Replacements in a nanobody designed against a glycosyltransferase

The target is N-acetylglucosaminyldiphosphoundecaprenol N-acetyl-beta-D-mannosaminyltransferase from Eubacteriales.

Target sequence: MFTKLLKYNVFNGSKMELMEYIEKFPKVNIVSGNPEVLYNGLKDNLLLTSFTASRSVIIPDGIGTLLASKIVKVPIKEKIAGIEIMEDVIKKCSRENKPIYLLGAKQETLEGCKENLKRKYPEVNIAGSHNGYFDLENCEDIVCDIKESNAYALFVAMGAPKQDIFIARNMDILPCRVYMGVGGSFDVLAGKTKRAPKWMIELGLEWLYRVCKEPYRIKRLSSIPKFLLKVAEYNKK

Starting nanobody, numbered sequentially rather than by an antibody scheme: QVQLQESGGGLVQAGGSLRLSCAVSGITVSSADMYWYRQAPGKQRELVAIINAAGFIYYADSAKGRFTISRDNTKNTVYLQMDNLKPEDTAVYYCNAAAAPYEYWGQGTQVTVSS

Structure prediction before any mutation:
């Protein structure tokens, strides 16, 4: 059910198996396991400790992670996109009348995301939200707001590493059951960016689609060669 | 039934040392993520140190260089060695164990650092 990449255990199963697996946790951090996120964990002890924690589940959310799994000869069977898991969690929360909290993005994007989620899932309970423009060192009011919301699931859209740092620092004092850094998923849900066509996603080309639509993301491509080289070096041991 | 029992707190002068212990029963500390937190009066609970099941260690900036987390698998106990204590270290210190899918808290132990 897991493939070891560097110091990490990355989930190796279907979306259905993942959703069943995370239900066992009274508190879980769902980590987007793309090369950038995982490489950032190697550079920050807080993130490394968080990503290797027993209550963190790293999903294979990138073609670079799937390529790395082939290098270690324990191939990951299925790429799992974070936005798909986010929506599966939201759908479950809506069915079970469990509140969610949305933290991140620009205010306009956040409002659009909320409107579209309510349209798609009319019974969704968005118990609170806050834009992503705040100081991680001075966010006690935001942490308190999340506590008071009684949210079951917290989605953080502030980009790596900021979103993962927020979760790592606050997960133990927050009452939420599901924690998930979702990157640009609020922009997609708000309709500001389109998700790649299904055929590109199935071929592992979503990264290319996103770079073509958002050229500033090309800086993130440098993490793939670095990550793969690191995996290859580690695997020789 | 899993239980965490903190001990080793007390009153100490600034510059002094204390060693906190978290005795754990019902689970194995080497298989759990072990945390130390503290909560000063009127403040939110804050992370101090982590030693996770994989053996990785993290210290908050306020603790780095002065505090050392460790575990003794034969006694099933986690320690927080606190050196060069300052009045701002005064707080209730809590032990936490996360052993997926569960998490457990201790009752806390008071540390008071006098100037």
């Amino acid at each position: 059910m897991f493939t070891k990449l560097l110091k990490y255990n990355v989930f190796n199963g279907s979306k259905m198996e993942l959703m069943e697996y995370i239900e066992k946790f009274p508190k879980v951090n769902i980590v987007s396991g793309n090369p950038e996120v995982l490489y950032n964990g190697l550079k920050d002890n807080l993130l490394l400790t968080s990503f290797t924690a027993s209550r963190s589940v790293i999903i294979p959310d990138g073609i670079g992670t799937l390529l790395a799994s082939k290098i270690v000869k324990v191939p990951i069977k299925e790429k799992i996109a974070g936005i798909e898991i986010m929506e599966d969690v939201i759908k479950k929360c809506s069915r079970e009348n469990k509140p969610i909290y949305l933290l991140g993005a620009k205010q306009e994007t956040l409002e659009g995301c909320k409107e579209n989620l309510k349209r798609k899932y009319p019974e969704v309970n968005i118990a609170g939200s806050h834009n992503g423009y705040f100081d991680l060192e001075n966010c006690e009011d935001i942490v308190c707001d999340i506590k008071e919301s009684n949210a079951y699931a917290l989605f953080v859209a502030m980009g790596a590493p900021k979103q993962d740092i927020f979760i790592a620092r606050n997960m133990d004092i927050l009452p939420c059951r599901v924690y998930m850094g979702v990157g640009g998923s609020f922009d997609v849900l708000a309709g500001k960016t389109k998700r790649a066509p299904k055929w590109m996603i199935e071929l592992g080309l979503e990264w290319l689609y996103r770079v073509c639509k958002e050229p500033y993301r090309i800086k993130r491509l440098s993490s793939i060669p670095k990550f793969l080289l690191k995996v290859a070096e580690y695997n020789k041991k | 039934q899993v239980q965490l029992q903190e001990s080793g707190g007390g009153l100490v002068q600034a510059g002094g040392s204390l060693r906190l212990s978290c005795a754990v029963s019902g689970i194995t500390v080497s298989s759990a993520d072990m945390y130390w937190y503290r909560q000063a009066p009127g403040k939110q609970r804050e992370l101090v140190a982590i030693i996770n099941a994989a053996g990785f260690i993290y210290y908050a900036d306020s603790a780095k260089g002065r505090f050392t987390i460790s575990r003794d698998n034969t006694k099933n106990t986690v320690y927080l060695q606190m050196d060069n204590l300052k009045p701002e270290d005064t707080a209730v210190y809590y032990c936490n164990a996360a052993a997926a899918p569960y998490e457990y808290w201790g009752q806390g132990t008071q540390v008071t650092v006098s100037s």

All structures and binding outcomes described here are computed predictions, not measurements.

Variant 1. Put simply, P101L in CDR3 is predicted to make this binder stick to the target much more tightly. The proline rests against target K24 and P26, whereas the leucine only grazes them, so the contacts do not explain the gain. Removing proline's backbone restraint may let the loop settle differently. P101L enters the baseline.

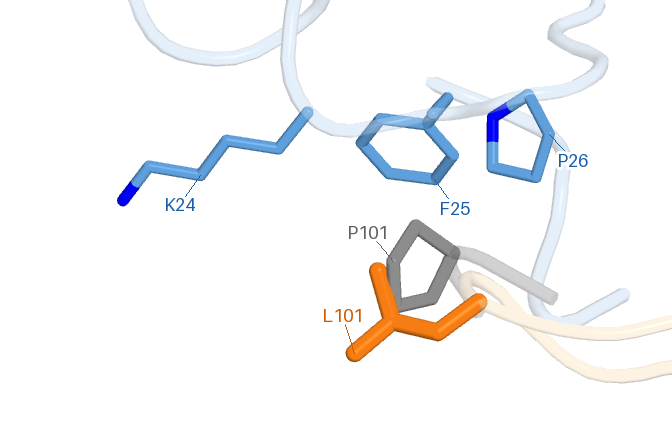
P101L with target K24, F25 and P26; in the close-ups, old side chains are gray, new ones orange and target residues blue. In every panel, a dashed line is a polar contact in that particular model; the text counts only contacts that most of the models share.

Variant 2. Y35H/A53L, in CDR1 and CDR2, is evaluated for its effect on binding, and the predicted call is unfavorable. The histidine hydrogen-bonds to target D172, where the tyrosine packed, while L53 gives up the alanine's faint contact with target S54. The new bond evidently does not offset what the pair costs, and the baseline stands.

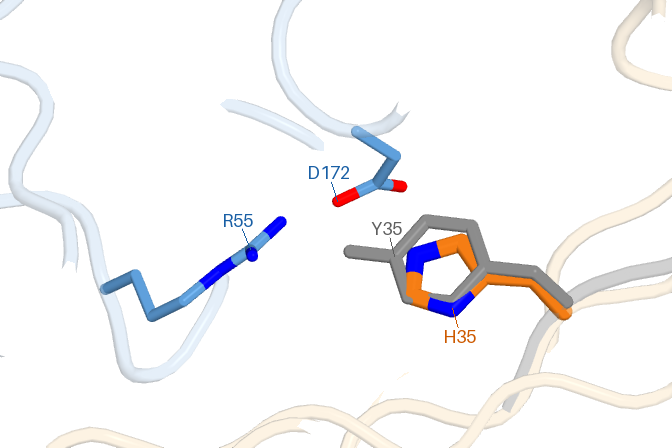
Y35H with target R55 and D172.

Variant 3. Our model suggests that F56R/Y58H, both in CDR2, severely hinders recognition of the target. In the baseline, F56 lies against target K7, L48, T49 and T52, and Y58 against target N45, L46 and T49. The variant has no reliable docking arrangement. More polar side chains may cover this leucine-bearing helical surface poorly, and arginine would bring positive charge near target K7. Neither replacement is kept.

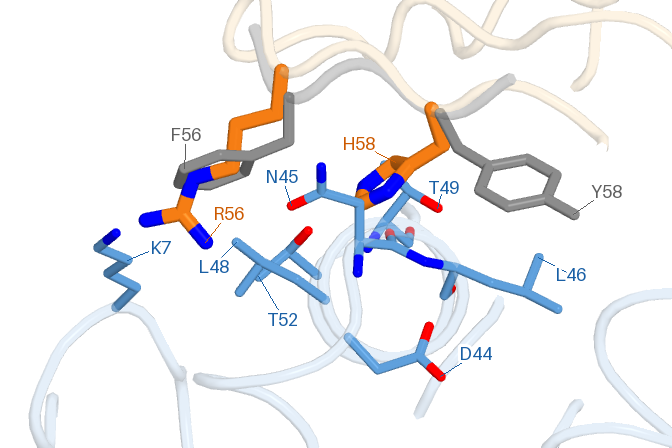
F56R/Y58H, overlaid on the earlier design's pose, with target K7, N45, L46, L48, T49 and T52.

Variant 4. With A53S/F56T in CDR2, the modelled complex seems far more loosely bound. The binder cannot be placed with confidence, so the new contacts are unknown. A53 only brushes target S54, whereas F56 covers a broad patch, which makes the small threonine the likelier cause, though the pair does not isolate it. The baseline is unchanged.

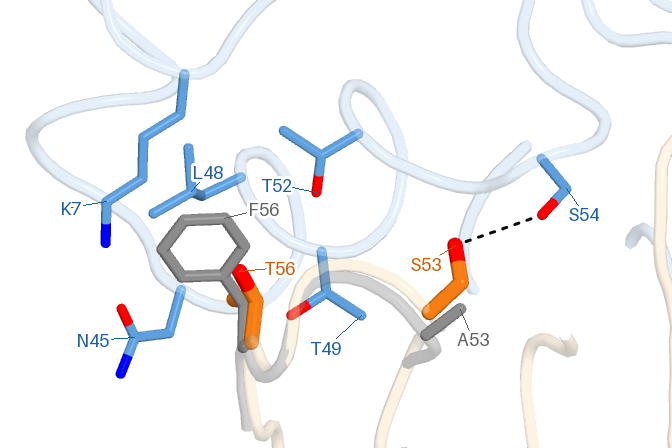
A53S/F56T with target K7, L48, T49, T52 and S54.

Variant 5. In the presence of N52S/A100D, in CDR2 and CDR3, predicted binding appears greatly diminished. Baseline N52 hydrogen-bonds to target T52 and the backbone of target T49, and A100 sits against target F25. No dependable pose emerges for the variant. Serine may be too short for those bonds, and aspartate may be ill suited to an aromatic neighbor. Both are discarded.

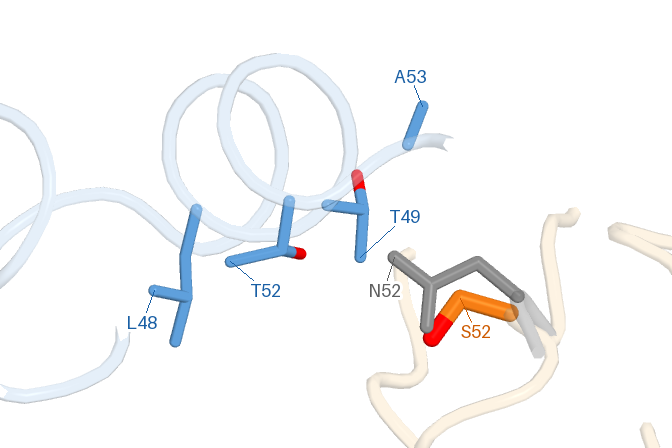
N52S, overlaid on the earlier design's pose, with target L48, T49, T52 and A53.

Variant 6. The F56D/I57Y variant, altered in CDR2, is predicted to bind much less strongly. D56 forms a salt bridge with target K7, hydrogen-bonds to target T52 and still touches target L48. Position 57 only skims target N45 and T49, before and after. These polar contacts look attractive, but may not repay the loss of the ring and the cost of stripping water from a carboxylate. The baseline is retained.

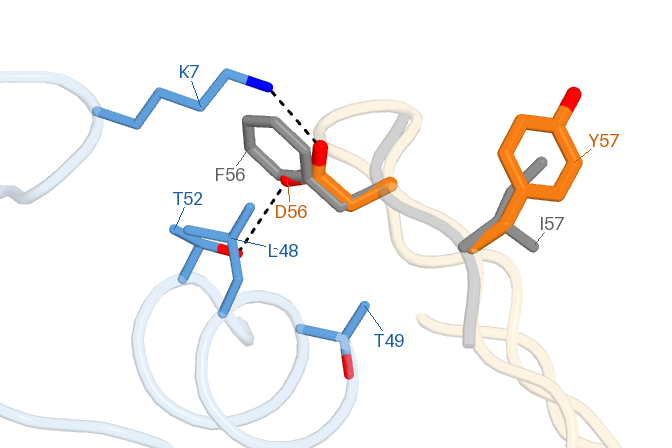
F56D/I57Y with target K7, L48, T49 and T52.

Variant 7. Put simply, A54I/F56V in CDR2 is expected to leave this binder sticking to the target about as before. V56 keeps only target L48 and T49, but I54 packs against target K7 and T52, where the alanine scarcely reached T52. The two residues appear to share the phenylalanine's job. The binder's I57 also gains a backbone hydrogen bond to target N45, while Y58 loses target T49. Without a clear gain, the pair is not adopted.

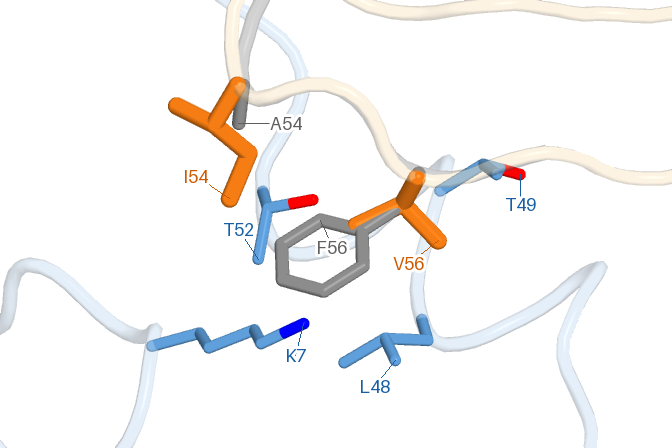
A54I/F56V with target K7, L48, T49 and T52.

Variant 8. F56I is evaluated alone, and the computed call on binding is unfavorable. Isoleucine retains target K7, L48 and T49 but loses target T52, and the backbone bond from binder I57 to target N45 reappears. Hydrophobicity alone thus seems insufficient. Coverage extending to target T52 may matter, as supplied by F56 or by I54 in the preceding variant. F56 stays.

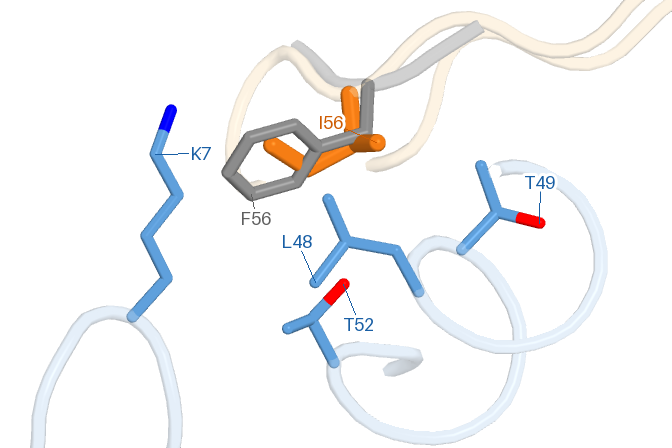
F56I with target K7, L48, T49 and T52.

Variant 9. Our model suggests that A100D in CDR3 strongly hinders recognition of the target. The alanine's methyl group meets target F25, and with aspartate no credible complex is obtained. Burying a charge against that ring is plausibly costly. This replacement could by itself account for variant 5, and it is rejected.

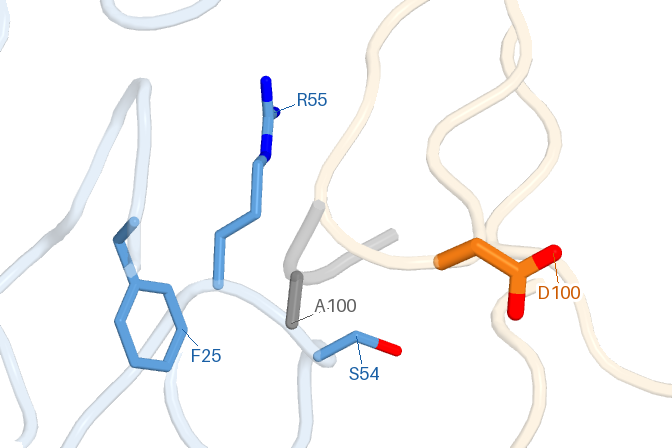
A100D, overlaid on the earlier design's pose, with target F25, S54 and R55.

Variant 10. With Y58F/A99S, in CDR2 and CDR3, the predicted complex seems much more loosely bound. Y58 lines target N45, L46 and T49, while A99 lightly touches target S54 and R55. Although the pair only removes one hydroxyl and adds another, the pose becomes uncertain. The baseline contacts offer no clear explanation, and neither replacement is carried forward.

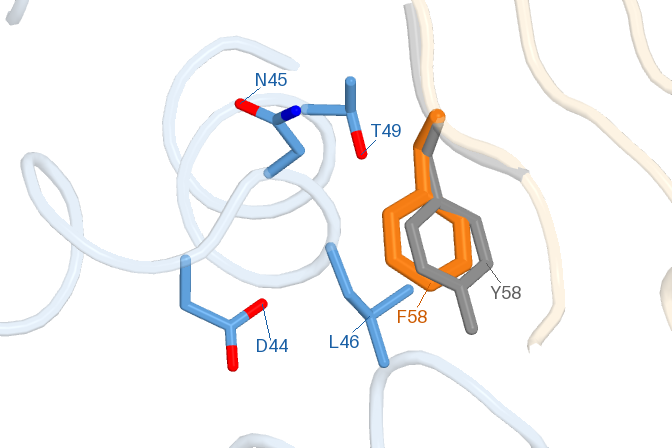
Y58F, overlaid on the earlier design's pose, with target D44, N45, L46 and T49.

Variant 11. In the presence of Y35T/N52S, in CDR1 and CDR2, modelled binding appears sharply diminished. T35 hardly reaches target D172, and S52 loses the asparagine's bonds to target T49 and T52. The binder's D33 also loses its bonds to target S54, and F56 its contact with target T49. New backbone bonds from binder I57 and A100 to target N45 and S54 do not appear to compensate. The shorter side chains may unsettle a wider polar network, and the baseline holds.

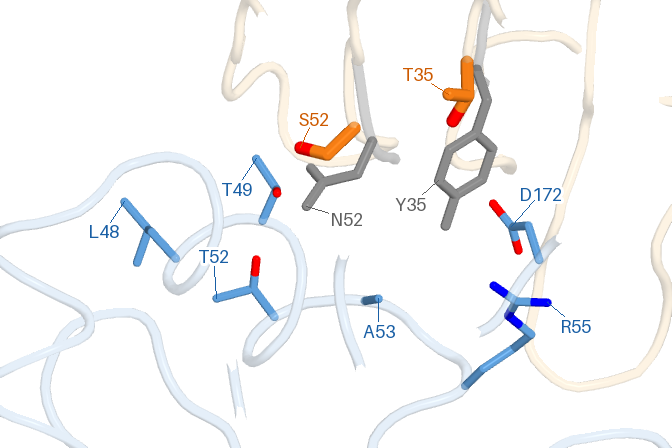
Y35T/N52S with target T49, T52, R55 and D172.

Variant 12. The A99V variant, altered in CDR3, probably binds far less strongly according to the prediction. A99 makes only glancing contact with target S54 and R55, yet valine leaves the binder without a well-defined pose. As serine here also accompanies a large loss, the loop may tolerate little beyond a methyl group. A99 remains.

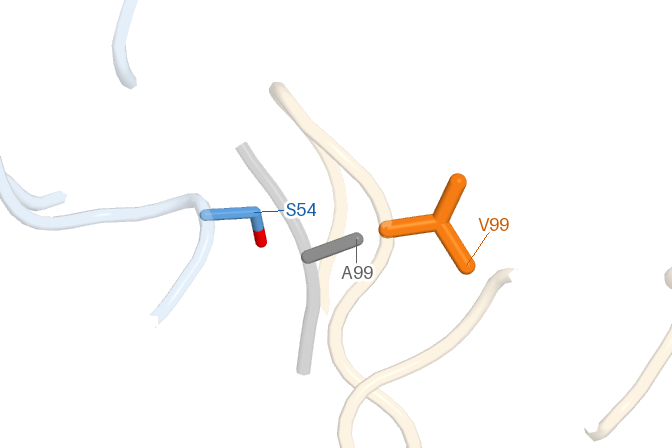
A99V with target S54.

Variant 13. Put simply, D33H/I50S, in CDR1 and CDR2, is predicted to make this binder stick to the target much less tightly. D33 touches target A53 and hydrogen-bonds to both the side chain and backbone of target S54, while I50 rests on target T49. The variant's placement is unresolved. Histidine may be unable to reproduce the carboxylate's bonds, although I50S could also contribute. Both are dropped.

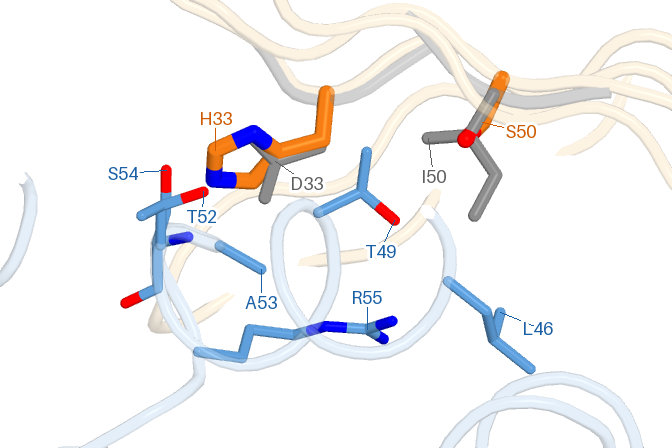
D33H/I50S, overlaid on the earlier design's pose, with target T49, A53, S54 and R55.

Variant 14. A53S/A98V, in CDR2 and CDR3, is evaluated for its effect on binding, and the predicted call is favorable. S53 turns a faint contact with target S54 into a hydrogen bond. V98 packs against target R55 as the alanine did, but the binder backbone at A99, A100 and Y102 now hydrogen-bonds to that arginine. This closer engagement may outweigh the lost contacts of binder Q44 with target E140, F56 with target T49 and E103 with target K27. Both replacements join the baseline, which also points to F56T as the problem in variant 4.

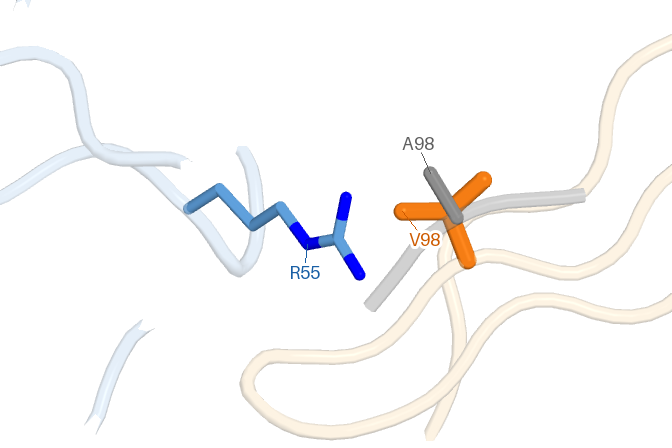
A98V with target R55.

Variant 15. Our model suggests that I50F in CDR2 greatly hinders recognition of the target. The ring packs against target T49, which the isoleucine now barely reaches, and binder I57 gains its backbone bond to target N45. However, binder S53 loses its bond to target S54, and Y58 loses target N45. The extra bulk may displace its neighbors, and it is not retained.

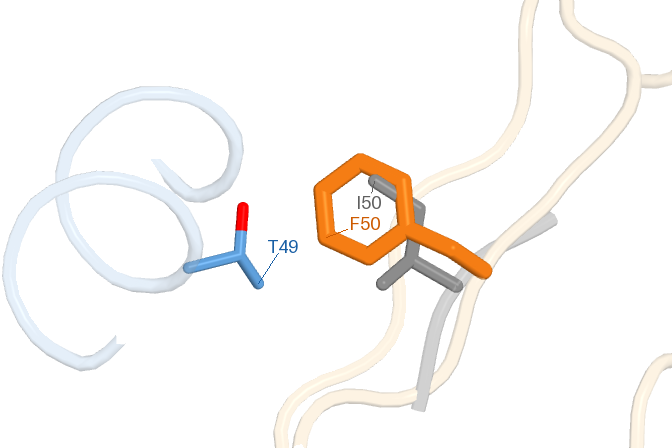
I50F with target T49.

Variant 16. With I50N/E103Q, in CDR2 and CDR3, the modelled complex seems more tightly bound. Position 50 stays in marginal contact with target T49. Q103 trades a salt bridge with target R55 for hydrogen bonds to target K27, R55 and the backbone of D172, against which it also packs. A neutral amide may suit this mixed-charge site better than a carboxylate, though E103Q is not tested alone. Framework Q44 and R45 gain packing with target E140, V143 and I173, while binder S53 and A99 lose their bonds to target S54 and R55. The pair enters the baseline.

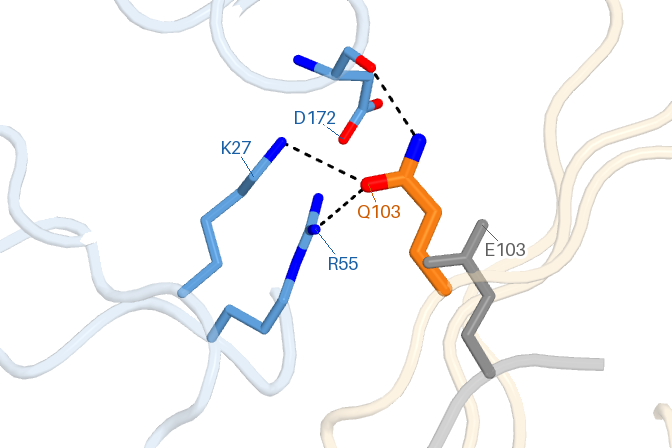
E103Q with target K27, R55 and D172.

Variant 17. In the presence of Y35F/L101I, in CDR1 and CDR3, predicted binding appears greatly diminished. F35 keeps only a light touch on target D172, where the tyrosine also brushed target A53 and R55. L101 by now packs against target F25, P26 and S54, and isoleucine loses S54. Binder N50 and Q103 gain hydrogen bonds to target T49 and D172, so the contacts explain the size of the loss poorly. The baseline stands.

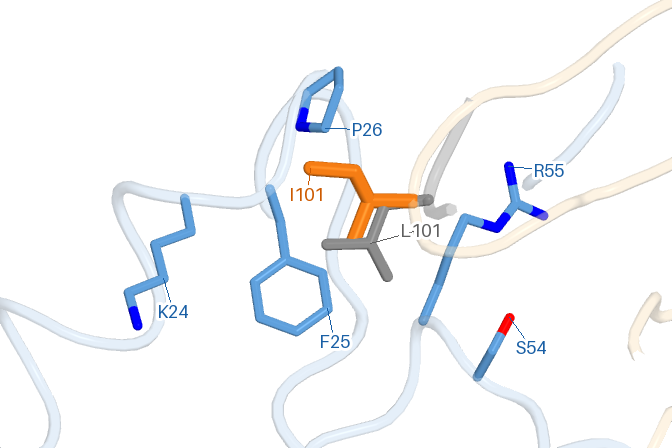
L101I with target F25, P26, S54 and R55.

The best design overall is variant 16, which carries I50N/A53S/A98V/P101L/E103Q and is predicted to bind far better than the starting nanobody.

Final sequence: QVQLQESGGGLVQAGGSLRLSCAVSGITVSSADMYWYRQAPGKQRELVANINSAGFIYYADSAKGRFTISRDNTKNTVYLQMDNLKPEDTAVYYCNAVAALYQYWGQGTQVTVSS

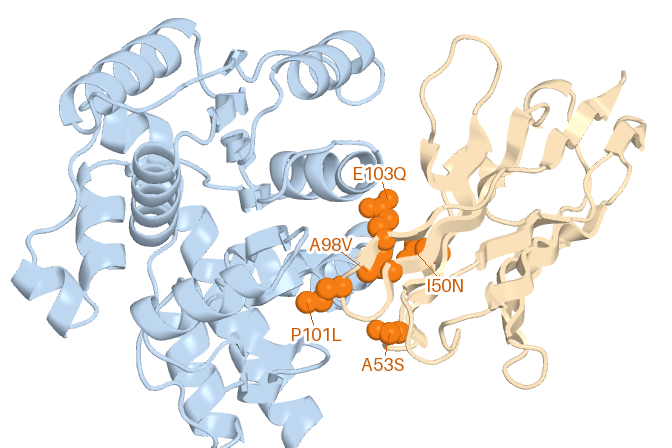
The final complex, with the target pale blue, the binder pale orange and side chains that differ from the start as orange spheres.

On the target's helical surface from N45 to T52, and at nearby K7, the predictions favor broad packing by binder F56 and Y58, with N52 supplying hydrogen bonds. A smaller hydrophobic residue at 56 breaks even only alongside I54. At the target's loops, they favor binder D33 bonding to S54, V98 against R55, L101 against F25 and P26, and a neutral Q103 linking K27, R55 and D172. Framework Y37 and W105 also meet target D172, and Q44 and R45 reach target E140, V143 and I173, though none of these framework positions is varied.

The predictions disfavor phenylalanine at binder position 50, valine at 99 and aspartate at 100. Polar residues at 56 and replacements of D33, Y35, N52 or Y58 also fare poorly, but only in pairs, so their individual costs are uncertain. An added hydrogen bond or salt bridge is not in itself a sign of better predicted binding.